A phenylalanine on one of the target's helices offers a binder a broad, nonpolar ring, in a site that also includes a leucine, a proline, several charged side chains and an N-terminal loop. The target is an acylphosphatase from Methanomethylovorans, and the binder is a nanobody. Nothing here has been measured: every structure and outcome is computed.

Target sequence: MVPEYPFMDDGRVLIEVRVCGRVQGVFFRQFTKNTAQELGIVGYARNLSDGCVQVLAEGPKQFVDAFVQRLRVGPPLSRVDSLDVEWKQPSGEFTSFVIRR

Starting nanobody: QVQLQESGGGLVQPGGSLRLSCAASGFTFSSAVMSWVRQAPGEGREWVSSISKSGAYTYYADSVKGRFTIARDNVKNTLYLLMDSLKSDDTAVYYCARLRVGPGGRGYSWGQGTQVTVSS

Computed backbone of the complex, before any changes:
């Protein structure tokens, strides 16, 4: 059985994640940055005016999948009520993971 | 410049064990996600396993789960692959691979590889 990750050909996927719940003011963006750095994921996290957090994450699929699972848990003071993922074309524009805004 | 040197391959009977090592230099090892990939004769390269920067997270191809263990020593700048319950299908050249992080997103720095042969 061949792994579904396109290691040698593609190497990377890009997702946009919208995380809603008690996710602002609870260190969610810092948790997201720390997790991304551990997993070798680049992109950004930012607070949205509606109380949600937007995350763009680019990296190998297996680590992006793990990253999403970690975001569903979140840091101790958070409560993740919803997490919506949109798959996008890798942009190649990111070199690190940053907190925006 | 990035240098990756694999060792520890050899000839082993089915059911046997081997420990592969990869000595790394020319980059900050503890800042890199590291992987093992393999290439059997006449086939493309197949991802085997990956490990996060700290070693806290490990991932395996379905074909090796439960039999292989990836590990790293960030003090010695060394990546390991412990292979147990080896089968003939595991016969391949095994490569240590550094995941590149940056624009363009293309792939890996590779070592020269080490041959693992599992013969019945």

Numbering runs sequentially along each chain and follows no antibody scheme. Target residues are marked as such, and all others belong to the nanobody, whose binding loops are CDR1, CDR2 and CDR3. The starting design, which cannot be placed reliably on the target, is the first running best.

## Candidate 1: Y59F, G102Y, R106S

Y59F in CDR2, with G102Y and R106S in CDR3, is computed to be favorable, and this candidate becomes the running best. The nanobody now takes up a defined position. F59, lacking tyrosine's hydroxyl, lies against the nonpolar target residues L39, F63 and A66. S106 hydrogen-bonds to target R12, where an arginine might have met charge repulsion, while Y102 only grazes target E4, G92 and T95. Because the swaps arrive together, this comparison cannot divide the credit.

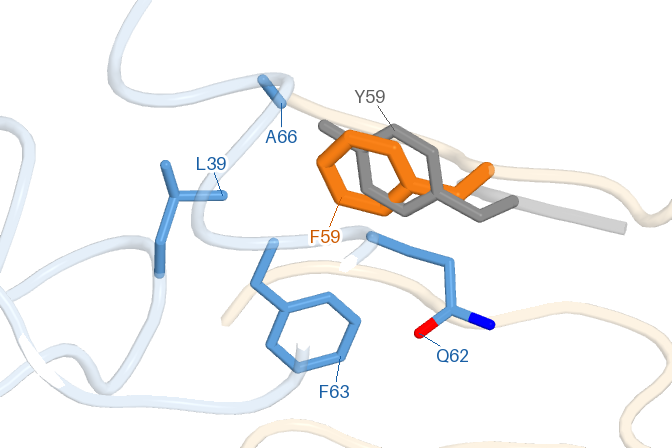
Y59F beside target L39, Q62, F63 and A66, with the old side chain gray, the new one orange and target residues blue. Each close-up shows one of several predicted models, with close polar atoms joined by dashes; the description keeps to bonds found in a majority of the models.

## Candidate 2: F59Y, Y108I

Predicted binding is far weaker with F59Y and the CDR3 swap Y108I, so neither is kept. In the running best, F59 covers the nonpolar helical patch and Y108 rests on target M8. The candidate has no dependable placement, and either swap could be responsible.

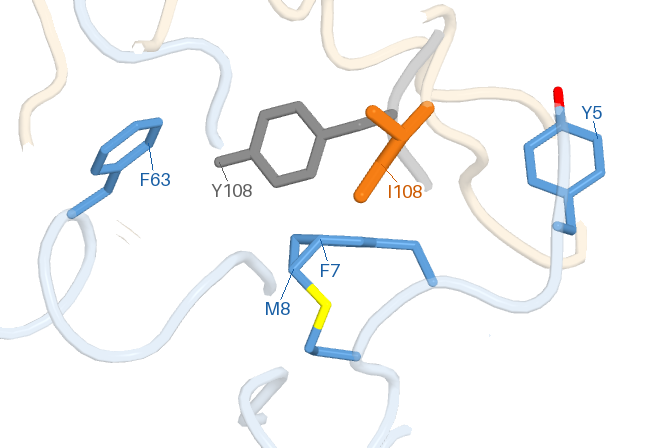
Y108I, overlaid on the earlier design's pose, near target Y5, F7, M8 and F63.

## Candidate 3: S52K

S52K, in CDR2, is expected to hurt badly and is dropped. Serine sits against target E38 and hydrogen-bonds to it, whereas with lysine the complex is no longer well defined. A positive charge looks attractive beside a glutamate, but the long side chain probably cannot fit where the short hydroxyl does.

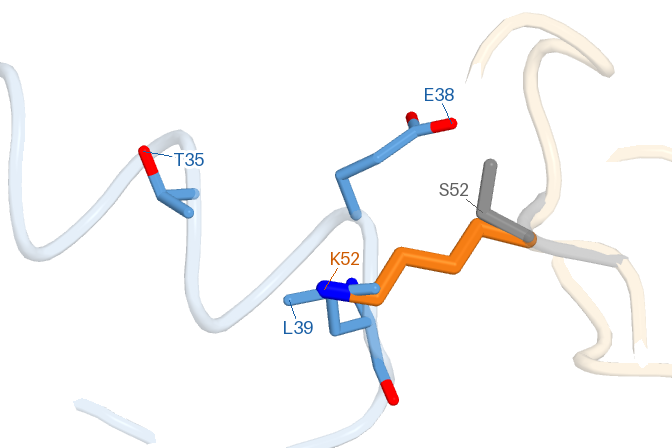
S52K, overlaid on the earlier design's pose, near target T35, E38 and L39.

## Candidate 4: Y108F

Y108F leaves predicted binding about the same, and tyrosine stays. Either ring leans on target M8, which suggests that the hydroxyl adds little here.

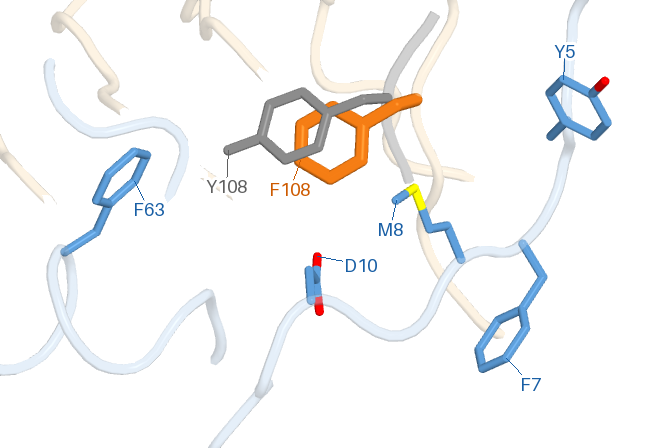
Y108F with target Y5, F7, M8, D10 and F63.

## Candidate 5: A56H

The CDR2 swap A56H is computed to be neutral and is not carried forward. Histidine, like alanine, only skims target E38, so the extra bulk seems to find little to hold. A new contact between F59 and target Q62 brings no evident benefit.

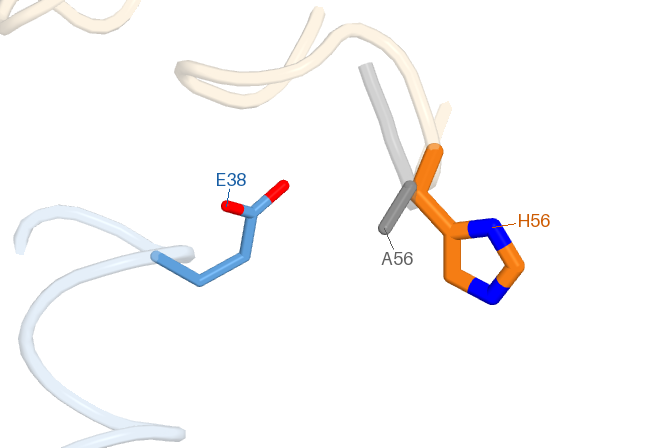
A56H next to target E38.

## Candidate 6: Y102T

With Y102T the modelled interface holds steady, and the running best keeps Y102. Tyrosine brushes target E4, G92 and T95, while threonine just reaches target G92. Such glancing contacts are apparently cheap to lose.

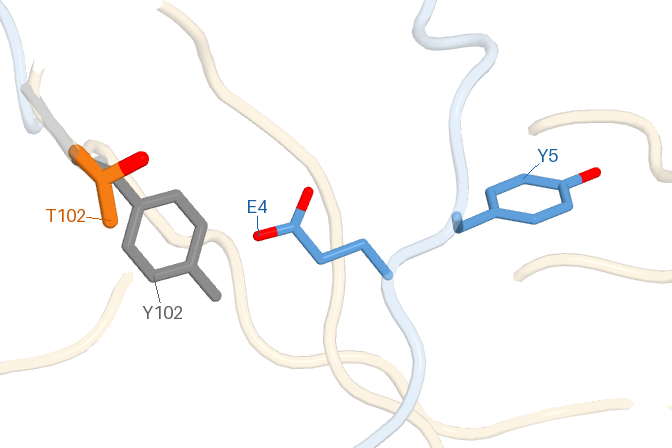
Y102T near target E4 and Y5.

## Candidate 7: S52H

S52H is computed to be strongly unfavorable, so serine remains. Replacing the hydroxyl that bonds to target E38 again leaves the nanobody without a reliable position. Histidine and lysine differ chemically but are both much larger than serine, which points to a shortage of room.

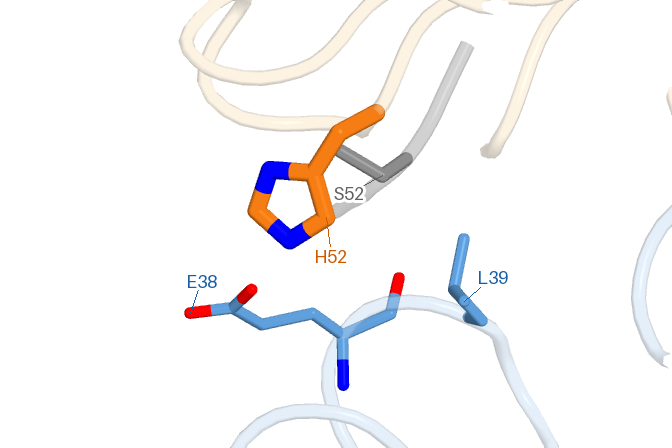
S52H beside target E38 and L39.

## Candidate 8: L99Y

The modelled interface improves with L99Y in CDR3, and the swap joins the running best. Leucine touches target P60 and F63, while tyrosine settles on target P60 alone. Elsewhere, F59 gains target Q62 and Y102 gains target F7, though S106 fits less closely against target R12. Aromatic rings often stack well on proline, so the gain may come from that pairing or from the adjustments around it.

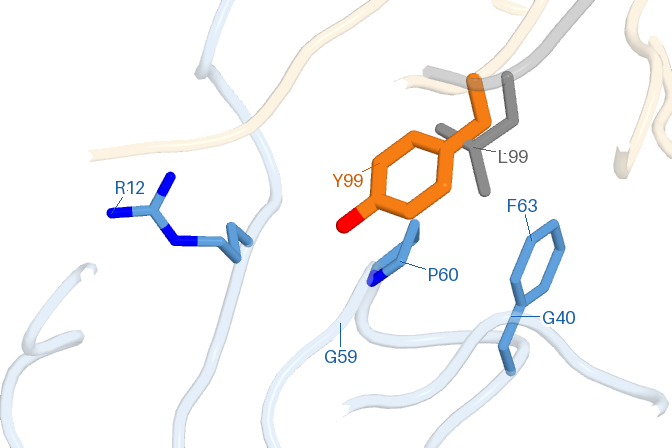
L99Y among target R12, G40, G59, P60 and F63.

## Candidate 9: G105F

Predicted binding is weaker with G105F in CDR3, and glycine is retained. Glycine lightly touches target R12 and G92. The large ring manages only a graze of target R12, and K53 loses its close fit against target Q37. Glycine may allow a loop shape that phenylalanine resists.

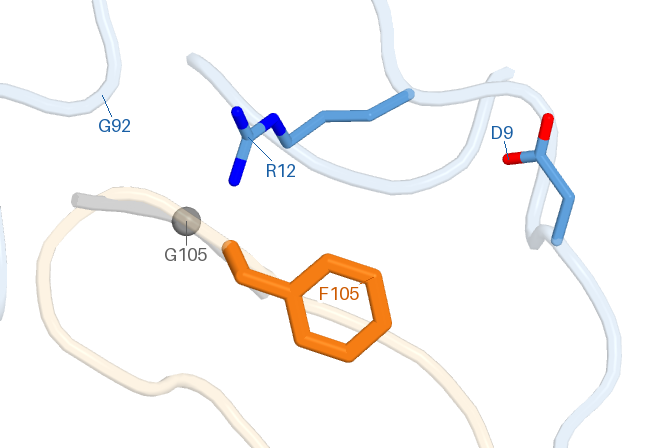
G105F near target D9, R12 and G92.

## Candidate 10: F59Y, G105E

Combining F59Y with G105E makes the modelled interface deteriorate sharply, and both are discarded. Beforehand, F59 contacts target L39, Q62, F63 and A66, and G105 lies at the edge of target R12 and G92. Afterwards no trustworthy arrangement remains. Suspicion falls on F59Y, shared with candidate 2, but position 105 is also sensitive.

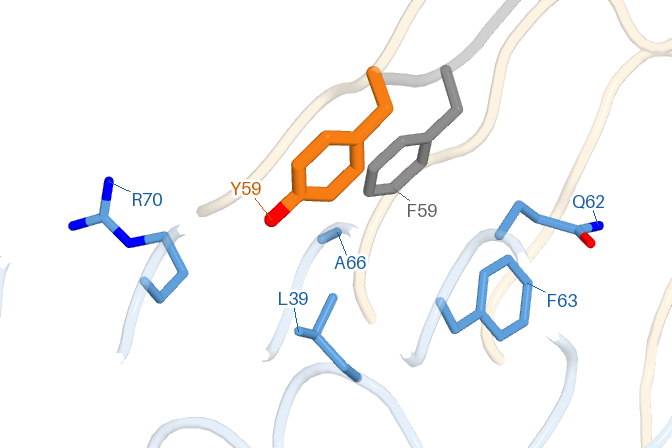
F59Y with target L39, Q62, F63, A66 and R70.

## Candidate 11: Y108F

Y108F, now alongside Y99, again makes no real difference to predicted binding and is left out. Tyrosine here hovers loosely over target P6, F7, M8, P60 and F63. Phenylalanine settles on target M8, as does W47, but Y102 loses target F7 and W110 loses target P6. The gains and losses appear to cancel.

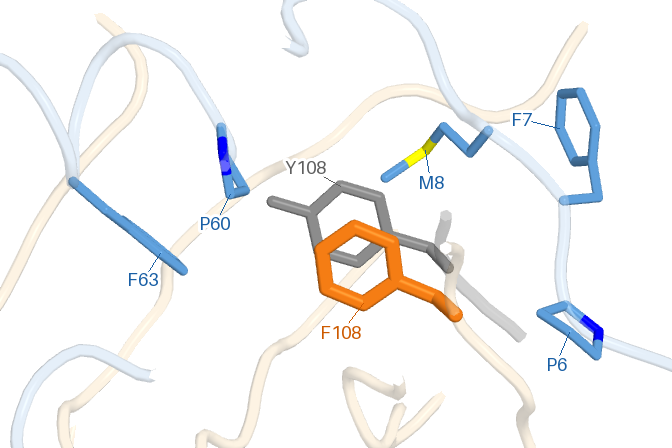
Y108F among target P6, F7, M8, P60 and F63.

## Candidate 12: Y108L

Y108L is expected to help, and it enters the running best. In place of tyrosine's scattered light contacts, leucine presses against target F7, and its backbone hydrogen-bonds to the backbone of target Y5. The smaller side chain plausibly lets the two main chains approach. That seems to outweigh the loss of contact between Y102 and target F7, and between W110 and target P6.

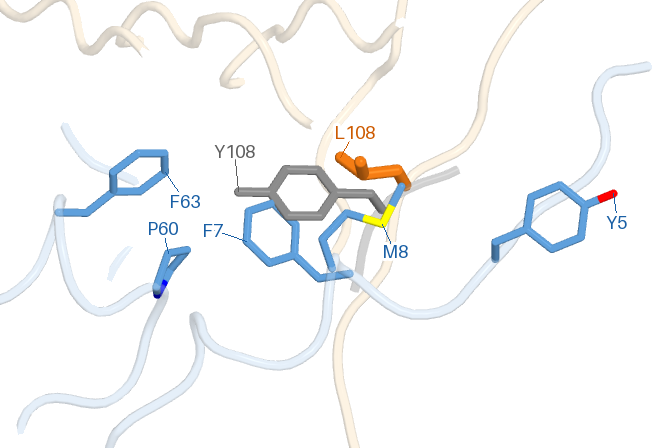
Y108L among target Y5, F7, M8, P60 and F63.

## Candidate 13: P103R

The CDR3 swap P103R is expected neither to help nor to hurt, so proline stays. Proline rests on target T95, while arginine makes only faint contact with target G92 and T95. The contacts do not explain why this looser fit costs nothing apparent.

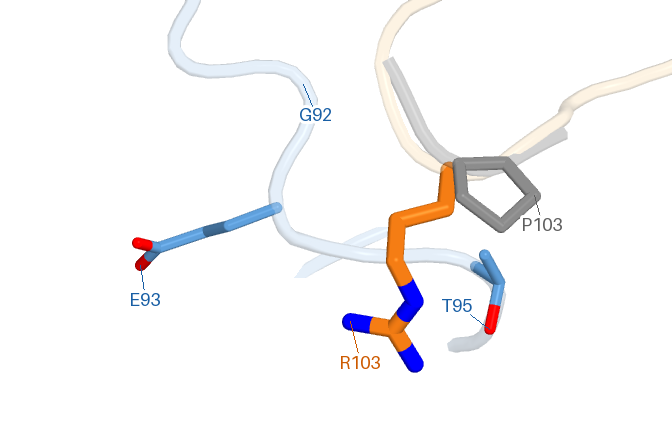
P103R beside target G92, E93 and T95.

## Candidate 14: F59L, G105P, L108Y

Together, F59L, G105P and L108Y are computed to be highly unfavorable, and none is kept. L59 holds target Q62, F63 and A66 but misses target L39. P105 loses glycine's slight touch on target G92. Y108 gives up the backbone bond to target Y5 and the contact with target F7, merely brushing target P60.

The whole nanobody also shifts, breaking interactions that the running best has by now: a hydrogen bond from Y99 to target R12, a salt bridge from R100 to target E4, and contact between W110 and target Y5. The damage cannot be assigned to one swap.

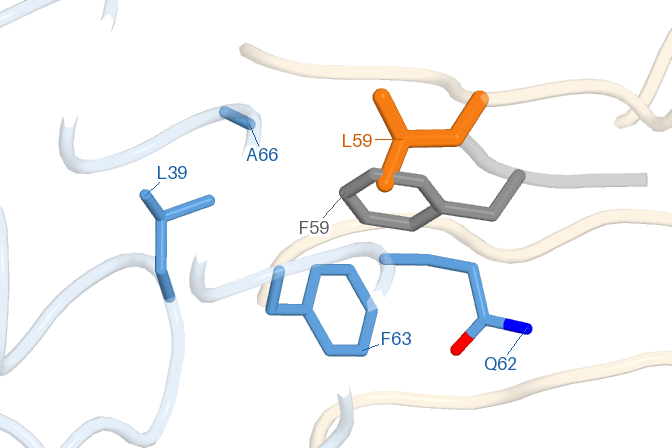
F59L beside target L39, Q62, F63 and A66.

## Candidate 15: F59Y

With F59Y alone, predicted binding is far weaker, and phenylalanine stays. F59 nestles against target L39, Q62, F63 and A66, and adding a hydroxyl is enough to leave the docking uncertain. That group probably crowds the patch or is buried without a hydrogen-bond partner. This swap could by itself account for candidates 2 and 10, which therefore say little about Y108I or G105E.

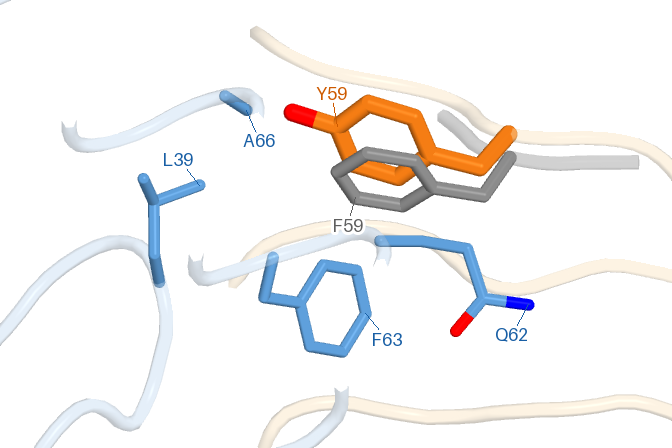
F59Y beside target L39, Q62, F63 and A66.

## Candidate 16: V33I, S35F

Predicted binding is stronger with the CDR1 swaps V33I and S35F, and both pass into the running best. Isoleucine keeps valine's contacts with target L39 and F63 and extends to target P60. Serine 35 has no lasting contact, whereas phenylalanine reaches target F7, P60 and F63. The pair likely fills spare nonpolar space, though their separate shares are unknown. K53 also gains a hydrogen bond from its backbone to target E38, while F59 loses target L39.

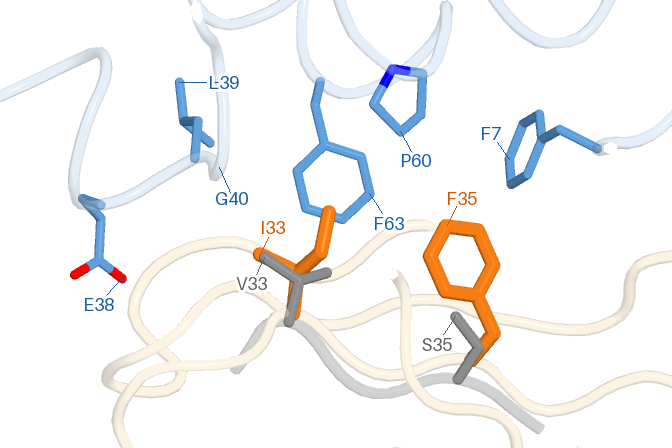
V33I and S35F with target F7, L39, P60 and F63.

## Candidate 17: Y99R, L108H

The modelled interface deteriorates greatly under Y99R and L108H, so the running best stands. Arginine keeps target P60 but lacks tyrosine's contact with target F7 and its hydrogen bond to target R12, whose charge may repel it. Histidine stays on target F7 without the backbone bond to target Y5. I33 and F35 both lose target P60, and the nanobody's V2 parts from target V2. A new backbone hydrogen bond from V101 to target R12 and contact between Y102 and target T95 do not compensate.

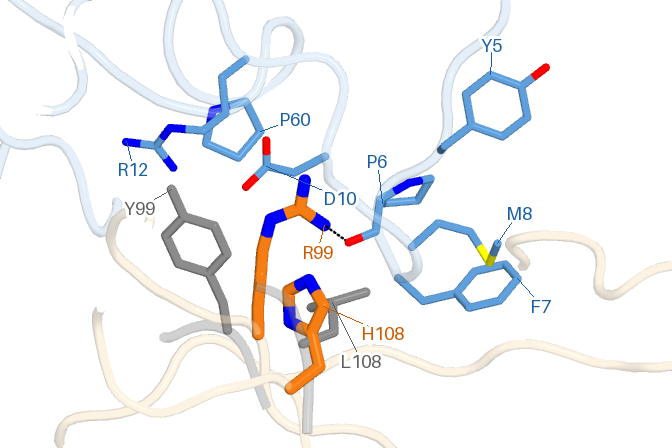
Y99R and L108H with target Y5, F7, R12 and P60.

## Candidate 18: I33Y, K53R

I33Y, paired with K53R in CDR2, is expected to hurt severely, and neither is adopted. Y33 retains target L39 and F63, adds target G40 and hydrogen-bonds to the backbone of target Q37, but leaves target P60. R53 still lies along target Q37 and E38 and keeps the bond between main chains at the latter. It lacks lysine's bond to the target Q37 backbone and its other backbone bond to target E38. F59 regains target L39. Tyrosine may be displacing residue 53 from its partner, but either swap could be at fault.

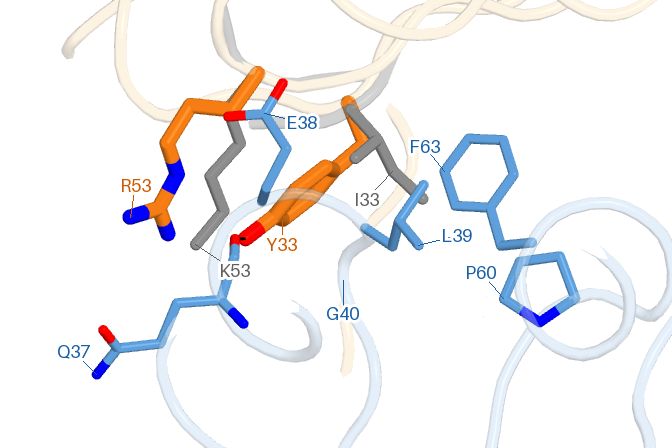
I33Y and K53R with target Q37, E38, L39, G40, P60 and F63.

## Candidate 19: Y57L, F59M

The CDR2 pair Y57L and F59M is computed to be unfavorable and is set aside. Y57 spans target E38, L39, A66 and R70, while leucine reaches only target L39. Methionine keeps target Q62 and F63 but loses target A66, and the contact between the two chains' V2 residues also goes. The flat rings probably cover these helices better than their aliphatic replacements.

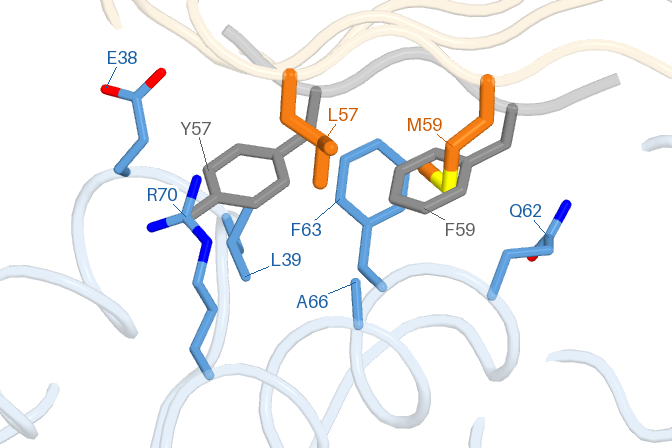
Y57L and F59M with target E38, L39, Q62, F63, A66 and R70.

## What the target asks of a binder

The best design overall is candidate 16, with predicted binding far stronger than the start's and a confidently modelled interface. It carries V33I, S35F, Y59F, L99Y, G102Y, R106S and Y108L.

Final nanobody: QVQLQESGGGLVQPGGSLRLSCAASGFTFSSAIMFWVRQAPGEGREWVSSISKSGAYTFYADSVKGRFTIARDNVKNTLYLLMDSLKSDDTAVYYCARYRVYPGGSGLSWGQGTQVTVSS

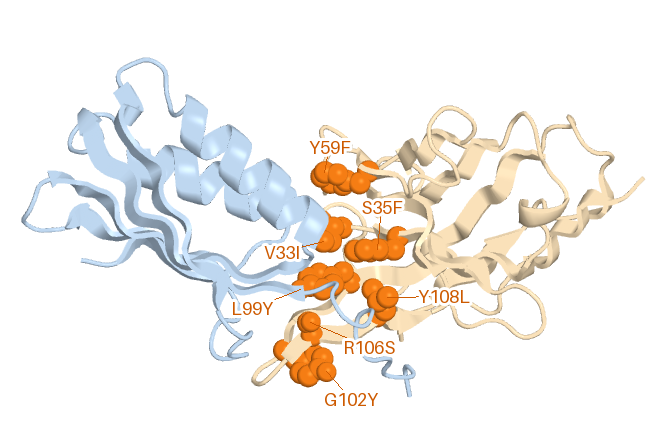
The whole final complex, with the target pale blue, the nanobody pale orange and side chains that differ from the start as orange spheres.

The predictions favor a nonpolar core around target F63, extending to target F7, L39, P60 and A66. I33, F35 and F59 supply it, flanked by the rings of Y57 and Y99. At 108, leucine is preferred to tyrosine, meeting target F7 while its backbone pairs with target Y5.

Polar contacts border this core. Target E38 takes hydrogen bonds from a small serine at 52, from S54 and from the K53 backbone, while target R12 bonds to Y99 and S106. Positions 56, 102 and 103 tolerate the swaps tried without gaining from them.

The clearest things to avoid, in these predictions, are tyrosine at 59, a large side chain at 52 and phenylalanine in place of G105. Evidence from combined swaps is less specific, but argues against pairing arginine at 99 with histidine at 108, pairing tyrosine at 33 with arginine at 53, or removing both rings at 57 and 59.